The target is a response regulatory domain-containing protein from Chloroflexota: MVDTTKSQPIILIVEDTIDFAEMTMRILERIGIHAFHTMTAPEAIDFIGQQCPDLILLDLNLPGQSGWEVLKHLNDSHIDRHVPVIVTSAYSDSANRLVGKLQNVYKYMIKPFPPQDLMQTVREVLNLEEA

The starting binder is a nanobody, numbered sequentially along its chain: QVQLVESGGGLVQAGGSLRLSCAASGFTYRIYLMAWYRQAPGKEREWVAAILLSGGSTKYADSVKGRFTISRDNAKNTVYLQMNSLKPEDTAVYYCYVFSDYDYWGQGTQVTVSA

Computed backbone of the complex, before any changes:
């Protein structure tokens, strides 16, 4: 039985690499979620201002270290609820690992990751049933 | 029609090397990721190494870091797994994996590492 009483989670992907963004969107479709995608921090900040996401998938490797601007915006804005962030990065160095300890950051994931790891993490953070 | 054909498995003595190949053909959708998984007897299939089509980023399971290298040729239709310093614990069936419009798996190739 399809449960039609639940609203779709609003997931925002912030990623400037189109191929990785498309892969991520296809992974989320496997668990029934159609995500929104922005390529830049200003676009992401505009999106957050118009629709409060339930989850943000954030690439910190955006040009000019602008991924940090999205995290700063979440911390500085007067959003009524906590928005969890999954941070993705191509790098595992110690500076990037400290990002995982910041407010809002639920998990730090090093690219590439198995599609099942992302599915599981999203299910956990959104409290969805496993398929 | 989509095909994944693995080759390069076999029997090798501990400390030795093997190079696995996976030839992918028949894809009409974008290939996002190519990977190798393995399954030892009585164990669940586990991820070994992966490479993103865009940008060529790679990642390895901790148990194989520094010993295994995943690569893709310039034609980008074949992926390789160079396995060095092999251990008996590496004995498994190795599967090629492609994430595209769907999950695609090869038939597997046996790697046996004798003590």
């Amino acid at each position: 039985m399809v449960d039609t009483t639940k609203s779709q989670p609003i997931i925002l992907i912030v990623e400037d690499t189109i191929d990785f963004a498309e892969m991520t969107m296809r992974i989320l479709e496997r668990i029934g979620i159609h995500a929104f995608h922005t390529m830049t921090a200003p676009e992401a900040i505009d999106f957050i201002g118009q629709q409060c996401p339930d989850l943000i998938l954030l690439d910190l490797n955006l040009p000019g270290q602008s991924g940090w601007e999205v995290l700063k915006h979440l911390n500085d804005s007067h959003i009524d609820r906590h928005v969890p962030v999954i941070v993705t990065s191509a790098y595992s160095d110690s500076a990037n690992r400290l990002v995982g300890k910041l407010q809002n950051v639920y998990k730090y994931m090093i690219k590439p990751f198995p599609p099942q790891d992302l599915m599981q993490t999203v299910r956990e953070v959104l409290n969805l049933e496993e398929a | 029609q989509v095909q994944l054909v693995e080759s390069g498995g076999g029997l090798v003595q501990a400390g030795g090397s093997l190079r696995l190949s996976c030839a992918a053909s028949g894809f009409t959708y974008r290939i996002y990721l190519m990977a190798w998984y393995r399954q030892a007897p009585g164990k669940e299939r586990e991820w070994v190494a992966a490479i993103l089509l865009s940008g060529g980023s790679t990642k390895y399971a901790d148990s194989v870091k520094g010993r295994f290298t995943i690569s893709r040729d310039n034609a980008k239709n074949t992926v390789y797994l160079q396995m060095n310093s092999l251990k008996p614990e590496d004995t498994a069936v190795y599967y090629c994996y492609v994430f595209s419009d769907y999950d695609y798996w090869g038939q597997g190739t046996q790697v046996t590492v004798s003590a």

The site spans a target helix bearing Asp19 through Arg30, a loop from Lys111 to Pro114, and the helix that follows. Both chains have an Arg30. All structures and binding effects here are computed, not measured. Each variant is built on and compared with the current lead, initially the starting binder.

Would serine in place of the binder's Arg30, in CDR1, weaken its hold? Probably, and severely. The arginine forms salt bridges with the target's Asp19 and Glu22. Short, neutral serine cannot replace that charge pairing, and the variant has no reliable modelled placement.

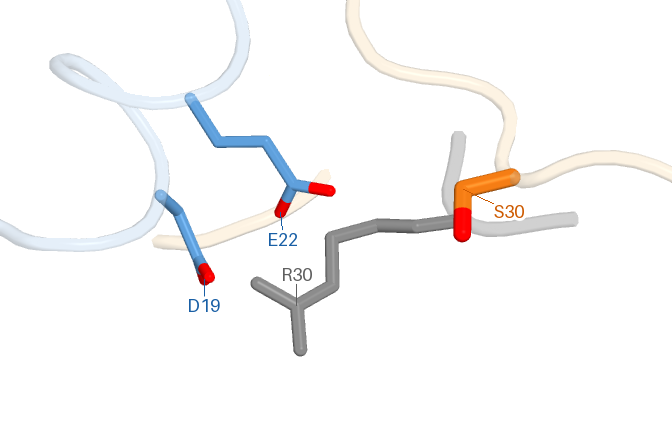
Serine (orange) replaces the binder's Arg30 (gray) near the target's Asp19 and Glu22 (blue). The close-ups each come from a single predicted structure, whose polar contacts are dashed; a bond that most other predictions lack is treated as absent in the text.

What is expected from leucine in place of Phe99, in CDR3? Binding is likely much impaired. The ring rests against the target's Met23, Arg26, Ile27 and Pro115, whereas the leucine variant cannot be docked convincingly. This largely hydrophobic patch seems to need more than leucine's smaller surface.

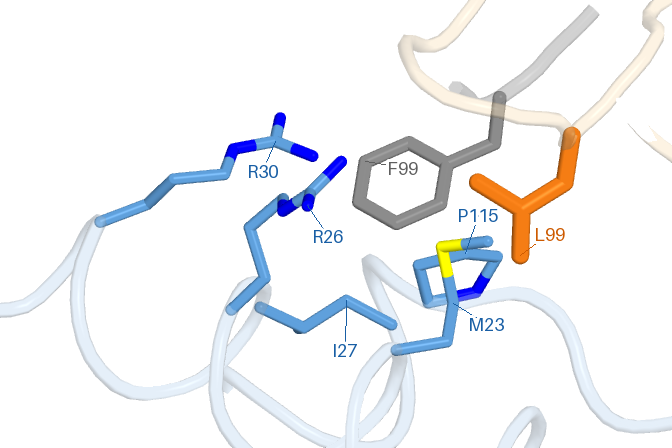
Leucine replaces Phe99 beside the target's Met23, Arg26, Ile27, Arg30 and Pro115.

Does phenylalanine in place of Tyr97, in CDR3, reinforce the interaction? No, it likely undermines it. Tyr97 only grazes the target's Pro115, yet removing its hydroxyl leaves the complex uncertain. That faint contact does not explain the loss.

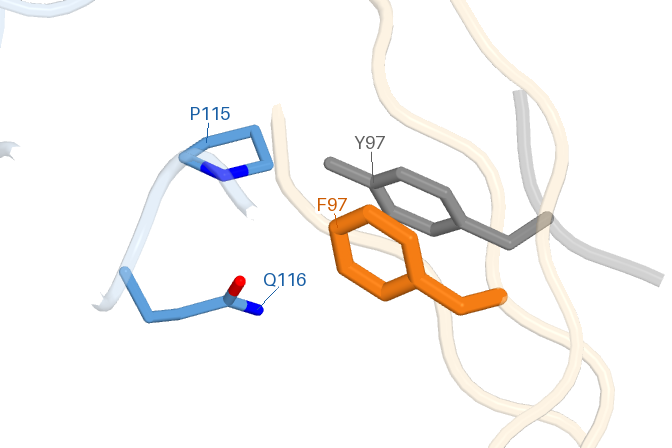
Phenylalanine replaces Tyr97 near the target's Pro115 and Gln116.

How does leucine in place of Thr58, in CDR2, change affinity? It probably lowers it sharply. Threonine merely brushes the target's Lys111 and Pro112, and no dependable arrangement emerges with leucine. The contacts offer little explanation, though threonine may support the local backbone shape.

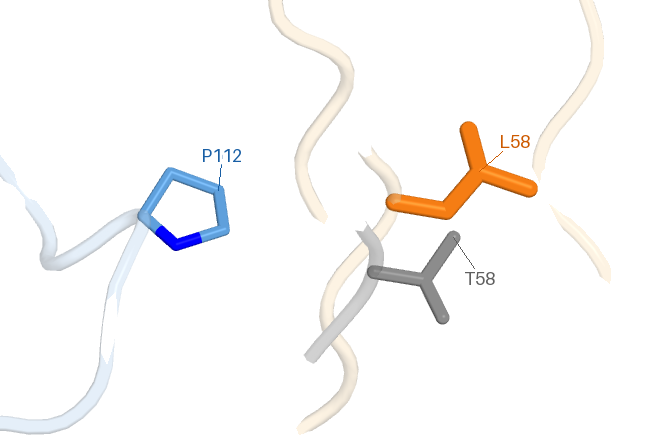
Leucine replaces Thr58 near the target's Pro112.

Would tyrosine in place of Asp103, in CDR3, compromise the hold? Yes, the predicted loss is large. Aspartate forms a salt bridge with the target's Arg30, while the tyrosine variant finds no trustworthy fit. A bulky, uncharged ring may be unsuitable here.

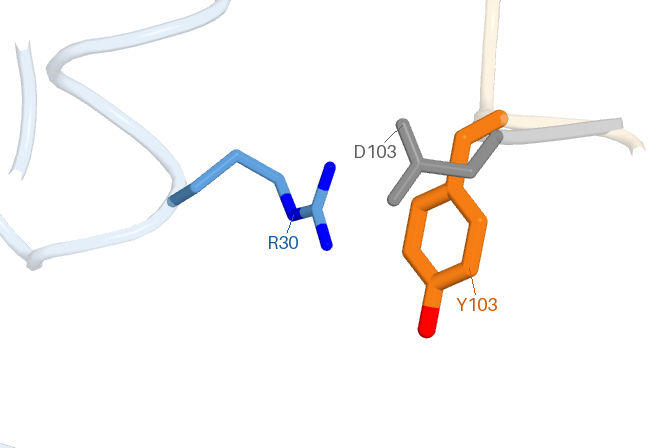
Tyrosine replaces Asp103 near the target's Arg30, with the variant overlaid on the earlier pose.

What is the outlook for glutamate in place of Asp103? Binding is likely much improved, and this becomes the current lead. The salt bridge gives way to a hydrogen bond with the target's Gln116 and packing against Gln116 and Met119. The binder's Tyr97 gains contact with Gln116 and its Phe99 with the target's Arg30, while the binder's Arg30 stops packing on Asp19. The longer acid apparently reaches a better partner, so the old salt bridge looks dispensable.

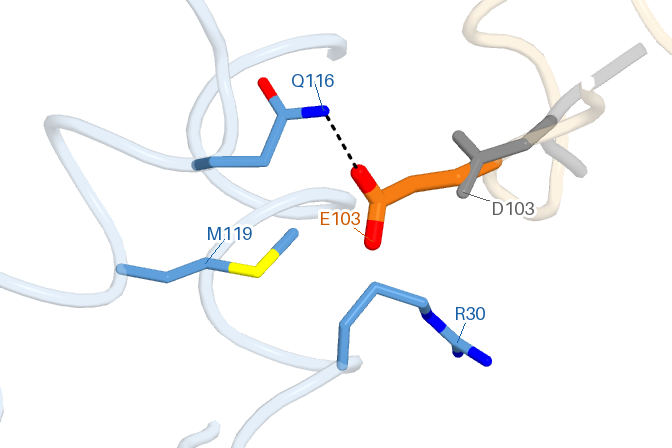
Glutamate replaces Asp103 among the target's Arg30, Gln116 and Met119.

Is the interaction strengthened by glycine in place of Asp101, in CDR3? No, it is likely left about as is, so aspartate stays. Either residue only skims the target's Arg26 and Arg30, suggesting the acid contributes little. The binder's Arg30 regains packing on Asp19 without evident benefit.

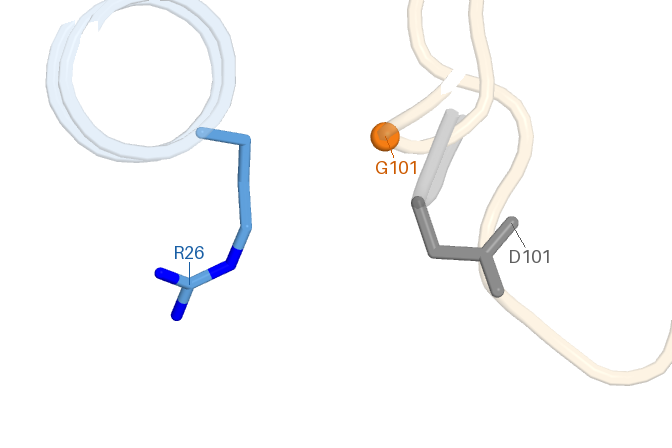
Glycine replaces Asp101 near the target's Arg26.

What does threonine in place of Tyr29, in CDR1, do to affinity? It probably raises it, and the substitution is kept. Tyrosine lies against the target's Arg26, whereas threonine makes no lasting contact. Losing a contact does not account for the gain; perhaps the smaller residue lets the loop settle better.

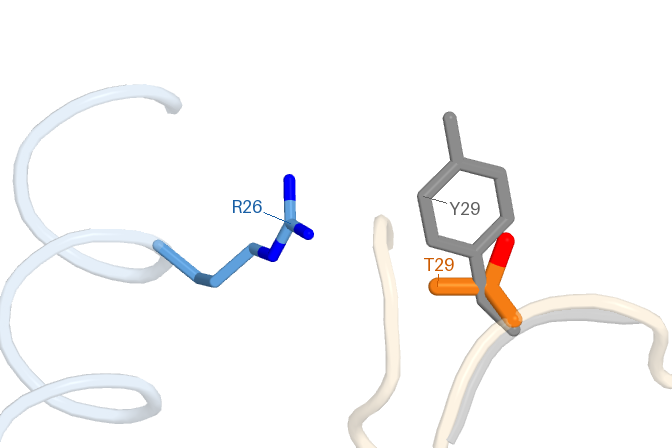
Threonine replaces Tyr29 near the target's Arg26.

Would tyrosine in place of Leu33, in CDR1, loosen the hold? Unlikely; it would probably tighten, and this variant becomes the current lead. Leucine packs only on the target's Met23. Tyrosine keeps that contact and extends to Pro112, Phe113, Pro114 and Pro115, while the binder's Ala50 also meets Pro112. Aromatic rings pack well against proline, which may be part of the benefit.

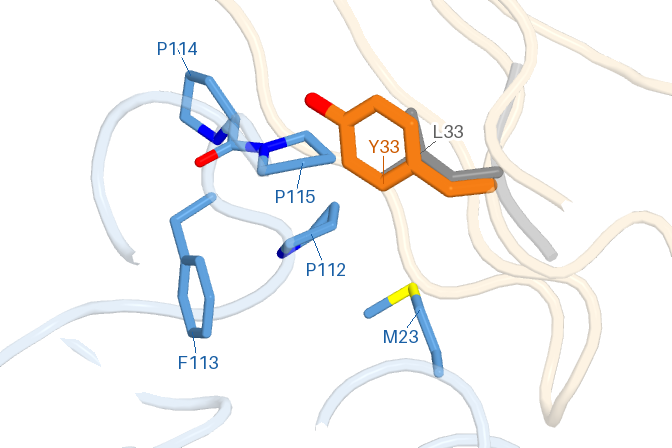
Tyrosine replaces Leu33 beside the target's Met23 and Pro112 through Pro115.

How should leucine in place of Ser57, in CDR2, compare with the current lead? Binding is likely comparable, and serine is retained. Serine scarcely reaches the target's Lys111 and Pro112; leucine packs on both and on Ala90. The binder's Ala50 loses Pro112, however, and the added contact brings no clear advantage.

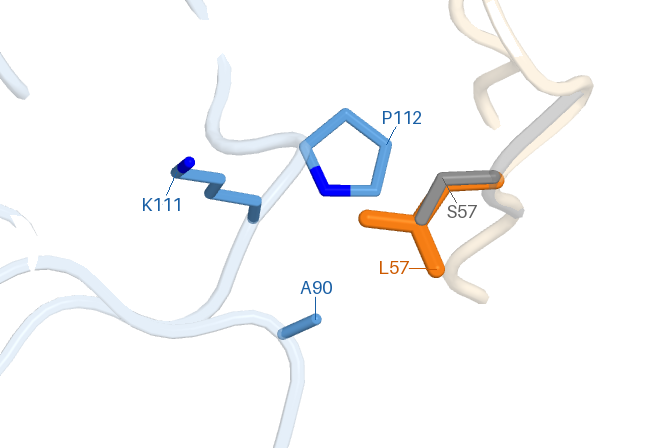
Leucine replaces Ser57 beside the target's Ala90, Lys111 and Pro112.

Does glycine in place of Tyr32, in CDR1, reinforce binding? No, it likely undermines it badly. Tyr32 lies along the target's Asp19, Glu22, Met23 and Arg26, hydrogen bonding to Glu22 and Arg26. Glycine removes the side chain and may loosen the loop, and the model settles on no credible complex.

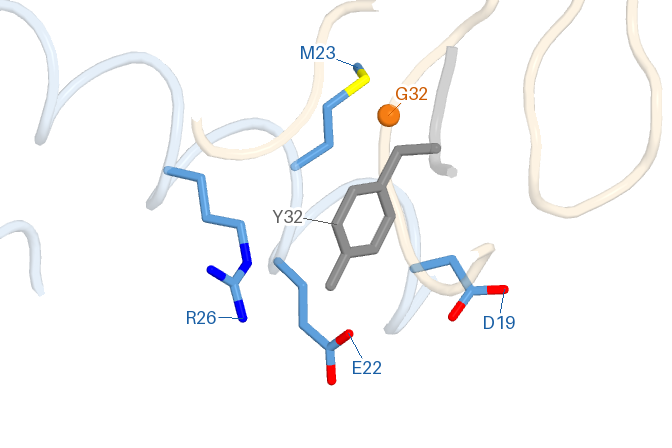
Glycine replaces Tyr32 near the target's Asp19, Glu22, Met23 and Arg26, overlaid on the earlier pose.

How does serine in place of Tyr33 affect affinity? It probably lowers it greatly, leaving the binder's placement uncertain. Serine retains a hydroxyl but is presumably too short to span the target's Met23 and proline-rich stretch.

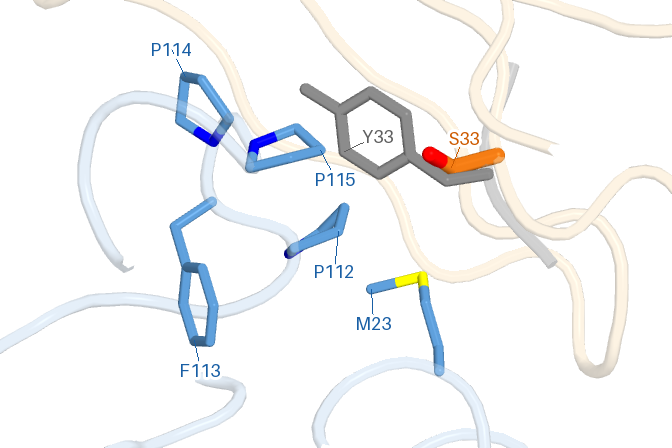
Serine replaces Tyr33 near the target's Met23 and Pro112 through Pro115.

Would asparagine in place of Gly55, in CDR2, compromise the hold? Unlikely; it probably stays about the same, and glycine remains. Neither residue steadily touches the target, although the binder's Ala50 loses its contact with Pro112.

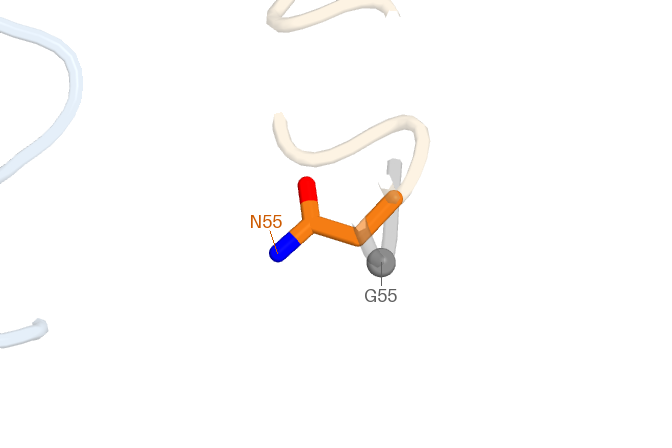
Asparagine replaces Gly55, with no target residue close enough to be drawn.

What is predicted for arginine in place of Tyr33? Binding is likely far poorer, and no reliable docking results. Arginine has length, but its flexible, charged side chain seems ill suited to the nonpolar surface that tyrosine covers.

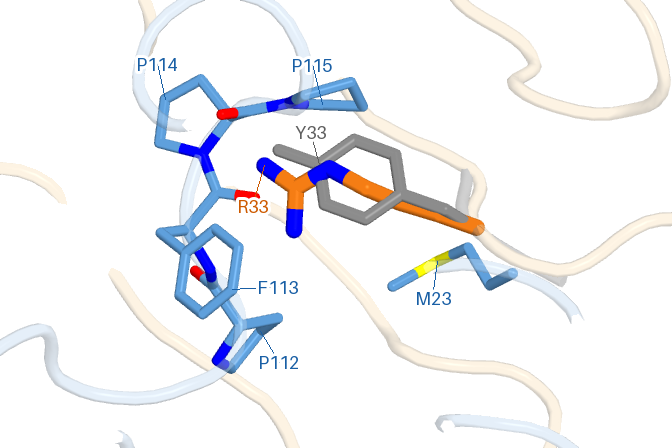
Arginine replaces Tyr33 near the target's Met23 and Pro112 through Pro115, overlaid on the earlier pose.

Is the interaction reinforced by leucine in place of Tyr102, in CDR3? No, it is likely much the same, so tyrosine stays. Both pack against the target's Arg30, suggesting that this contact needs no ring. The binder's Ala50 again loses touch with Pro112.

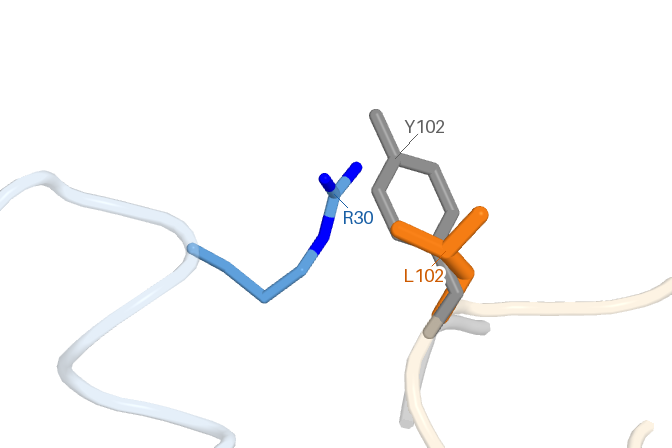
Leucine replaces Tyr102 beside the target's Arg30.

How does phenylalanine in place of Tyr33 change affinity? It probably lowers it steeply. Although the ring survives, the modelled complex becomes unreliable. Tyrosine's hydroxyl therefore seems important, but its contacts show no hydrogen bond to the target that would explain why.

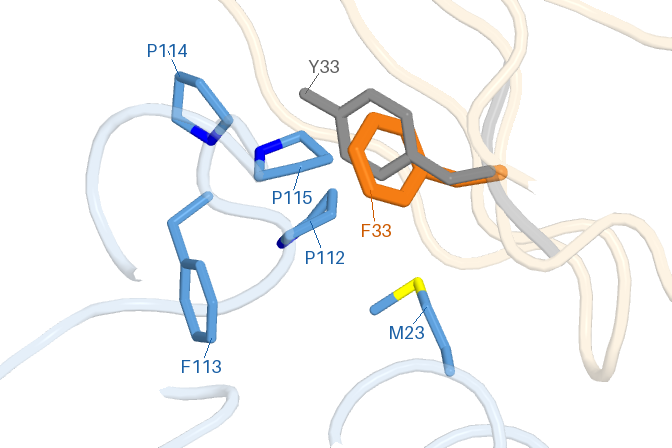
Phenylalanine replaces Tyr33 near the target's Met23 and Pro112 through Pro115, overlaid on the earlier pose.

Would asparagine in place of Tyr33 weaken the hold? Very much so, by prediction, with no convincing fit to the target. Asparagine offers polarity without the ring's reach. Together, the variants here suggest a need for both the ring and its hydroxyl.

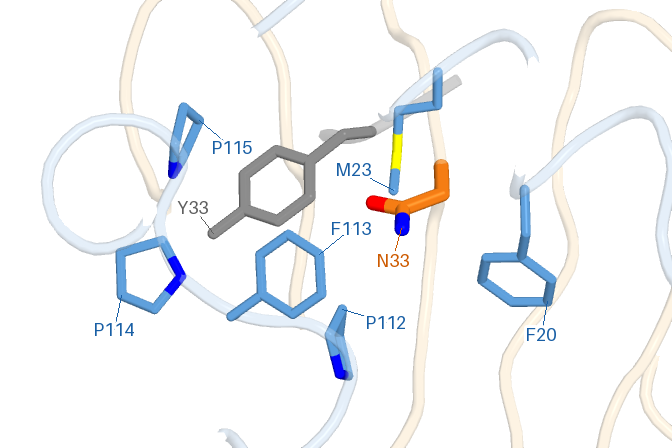
Asparagine replaces Tyr33 near the target's Phe20, Met23 and Pro112 through Pro115.

What should follow from alanine in place of Tyr32? Binding is likely impaired, though less than with glycine. Alanine keeps contact with the target's Met23 but gives up the other packing and the hydrogen bonds. The binder's Tyr33 also loses Pro114, and its Tyr97 loses Gln116, suggesting that Tyr32 helps seat the wider interface.

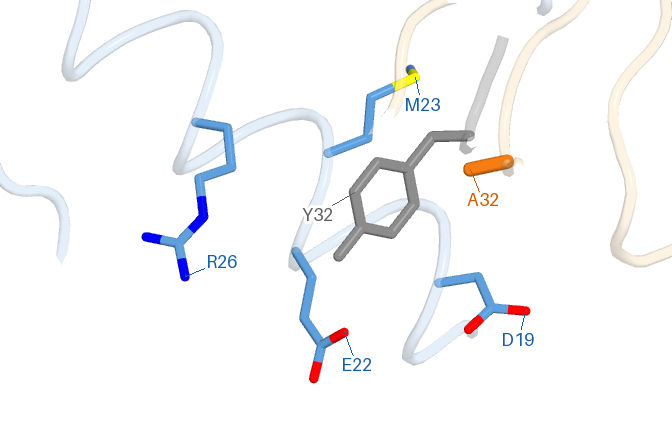
Alanine replaces Tyr32 near the target's Asp19, Glu22, Met23 and Arg26.

The best design carries Thr29, Tyr33 and Glu103. It is predicted to bind far better than the starting nanobody, through a confidently modelled interface.

Its sequence is: QVQLVESGGGLVQAGGSLRLSCAASGFTTRIYYMAWYRQAPGKEREWVAAILLSGGSTKYADSVKGRFTISRDNAKNTVYLQMNSLKPEDTAVYYCYVFSDYEYWGQGTQVTVSA

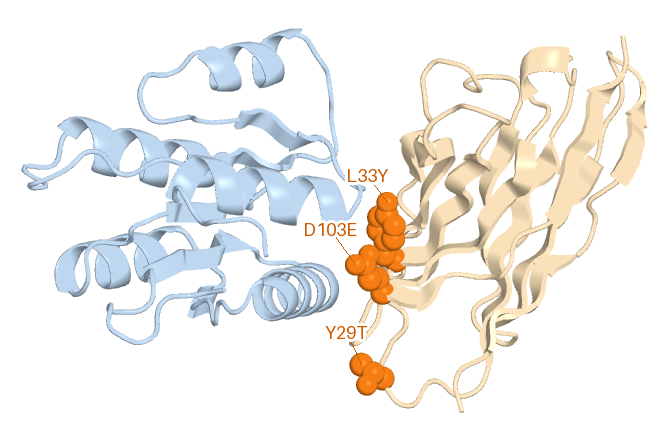
The final complex shows the target in pale blue, the binder in pale orange and the substituted side chains as orange spheres.

The predictions favor an aromatic core on the binder. Tyr32 packs and hydrogen bonds along the target's first contacted helix, Tyr33 links Met23 to the proline-rich stretch, and Phe99 covers the patch around Ile27. Tyr97 adds packing on Pro115 and Gln116. Around this core, they favor the binder's Arg30 paired with the target's Asp19, and glutamate at position 103 reaching Gln116. The binder's Trp47, Leu52 and Lys59 also pack against the target's loop, and Tyr37 and Ser54 hydrogen bond to Gln116 and Asp19 respectively, though no variant tests them.

Threonine is favored over tyrosine at binder position 29 and over leucine at 58, while positions 55, 57, 101 and 102 tolerate the substitutions tried. The predictions argue against shrinking the core aromatics, removing the hydroxyl from Tyr33 or Tyr97, putting arginine at 33 or tyrosine at 103, and giving up the charge of the binder's Arg30.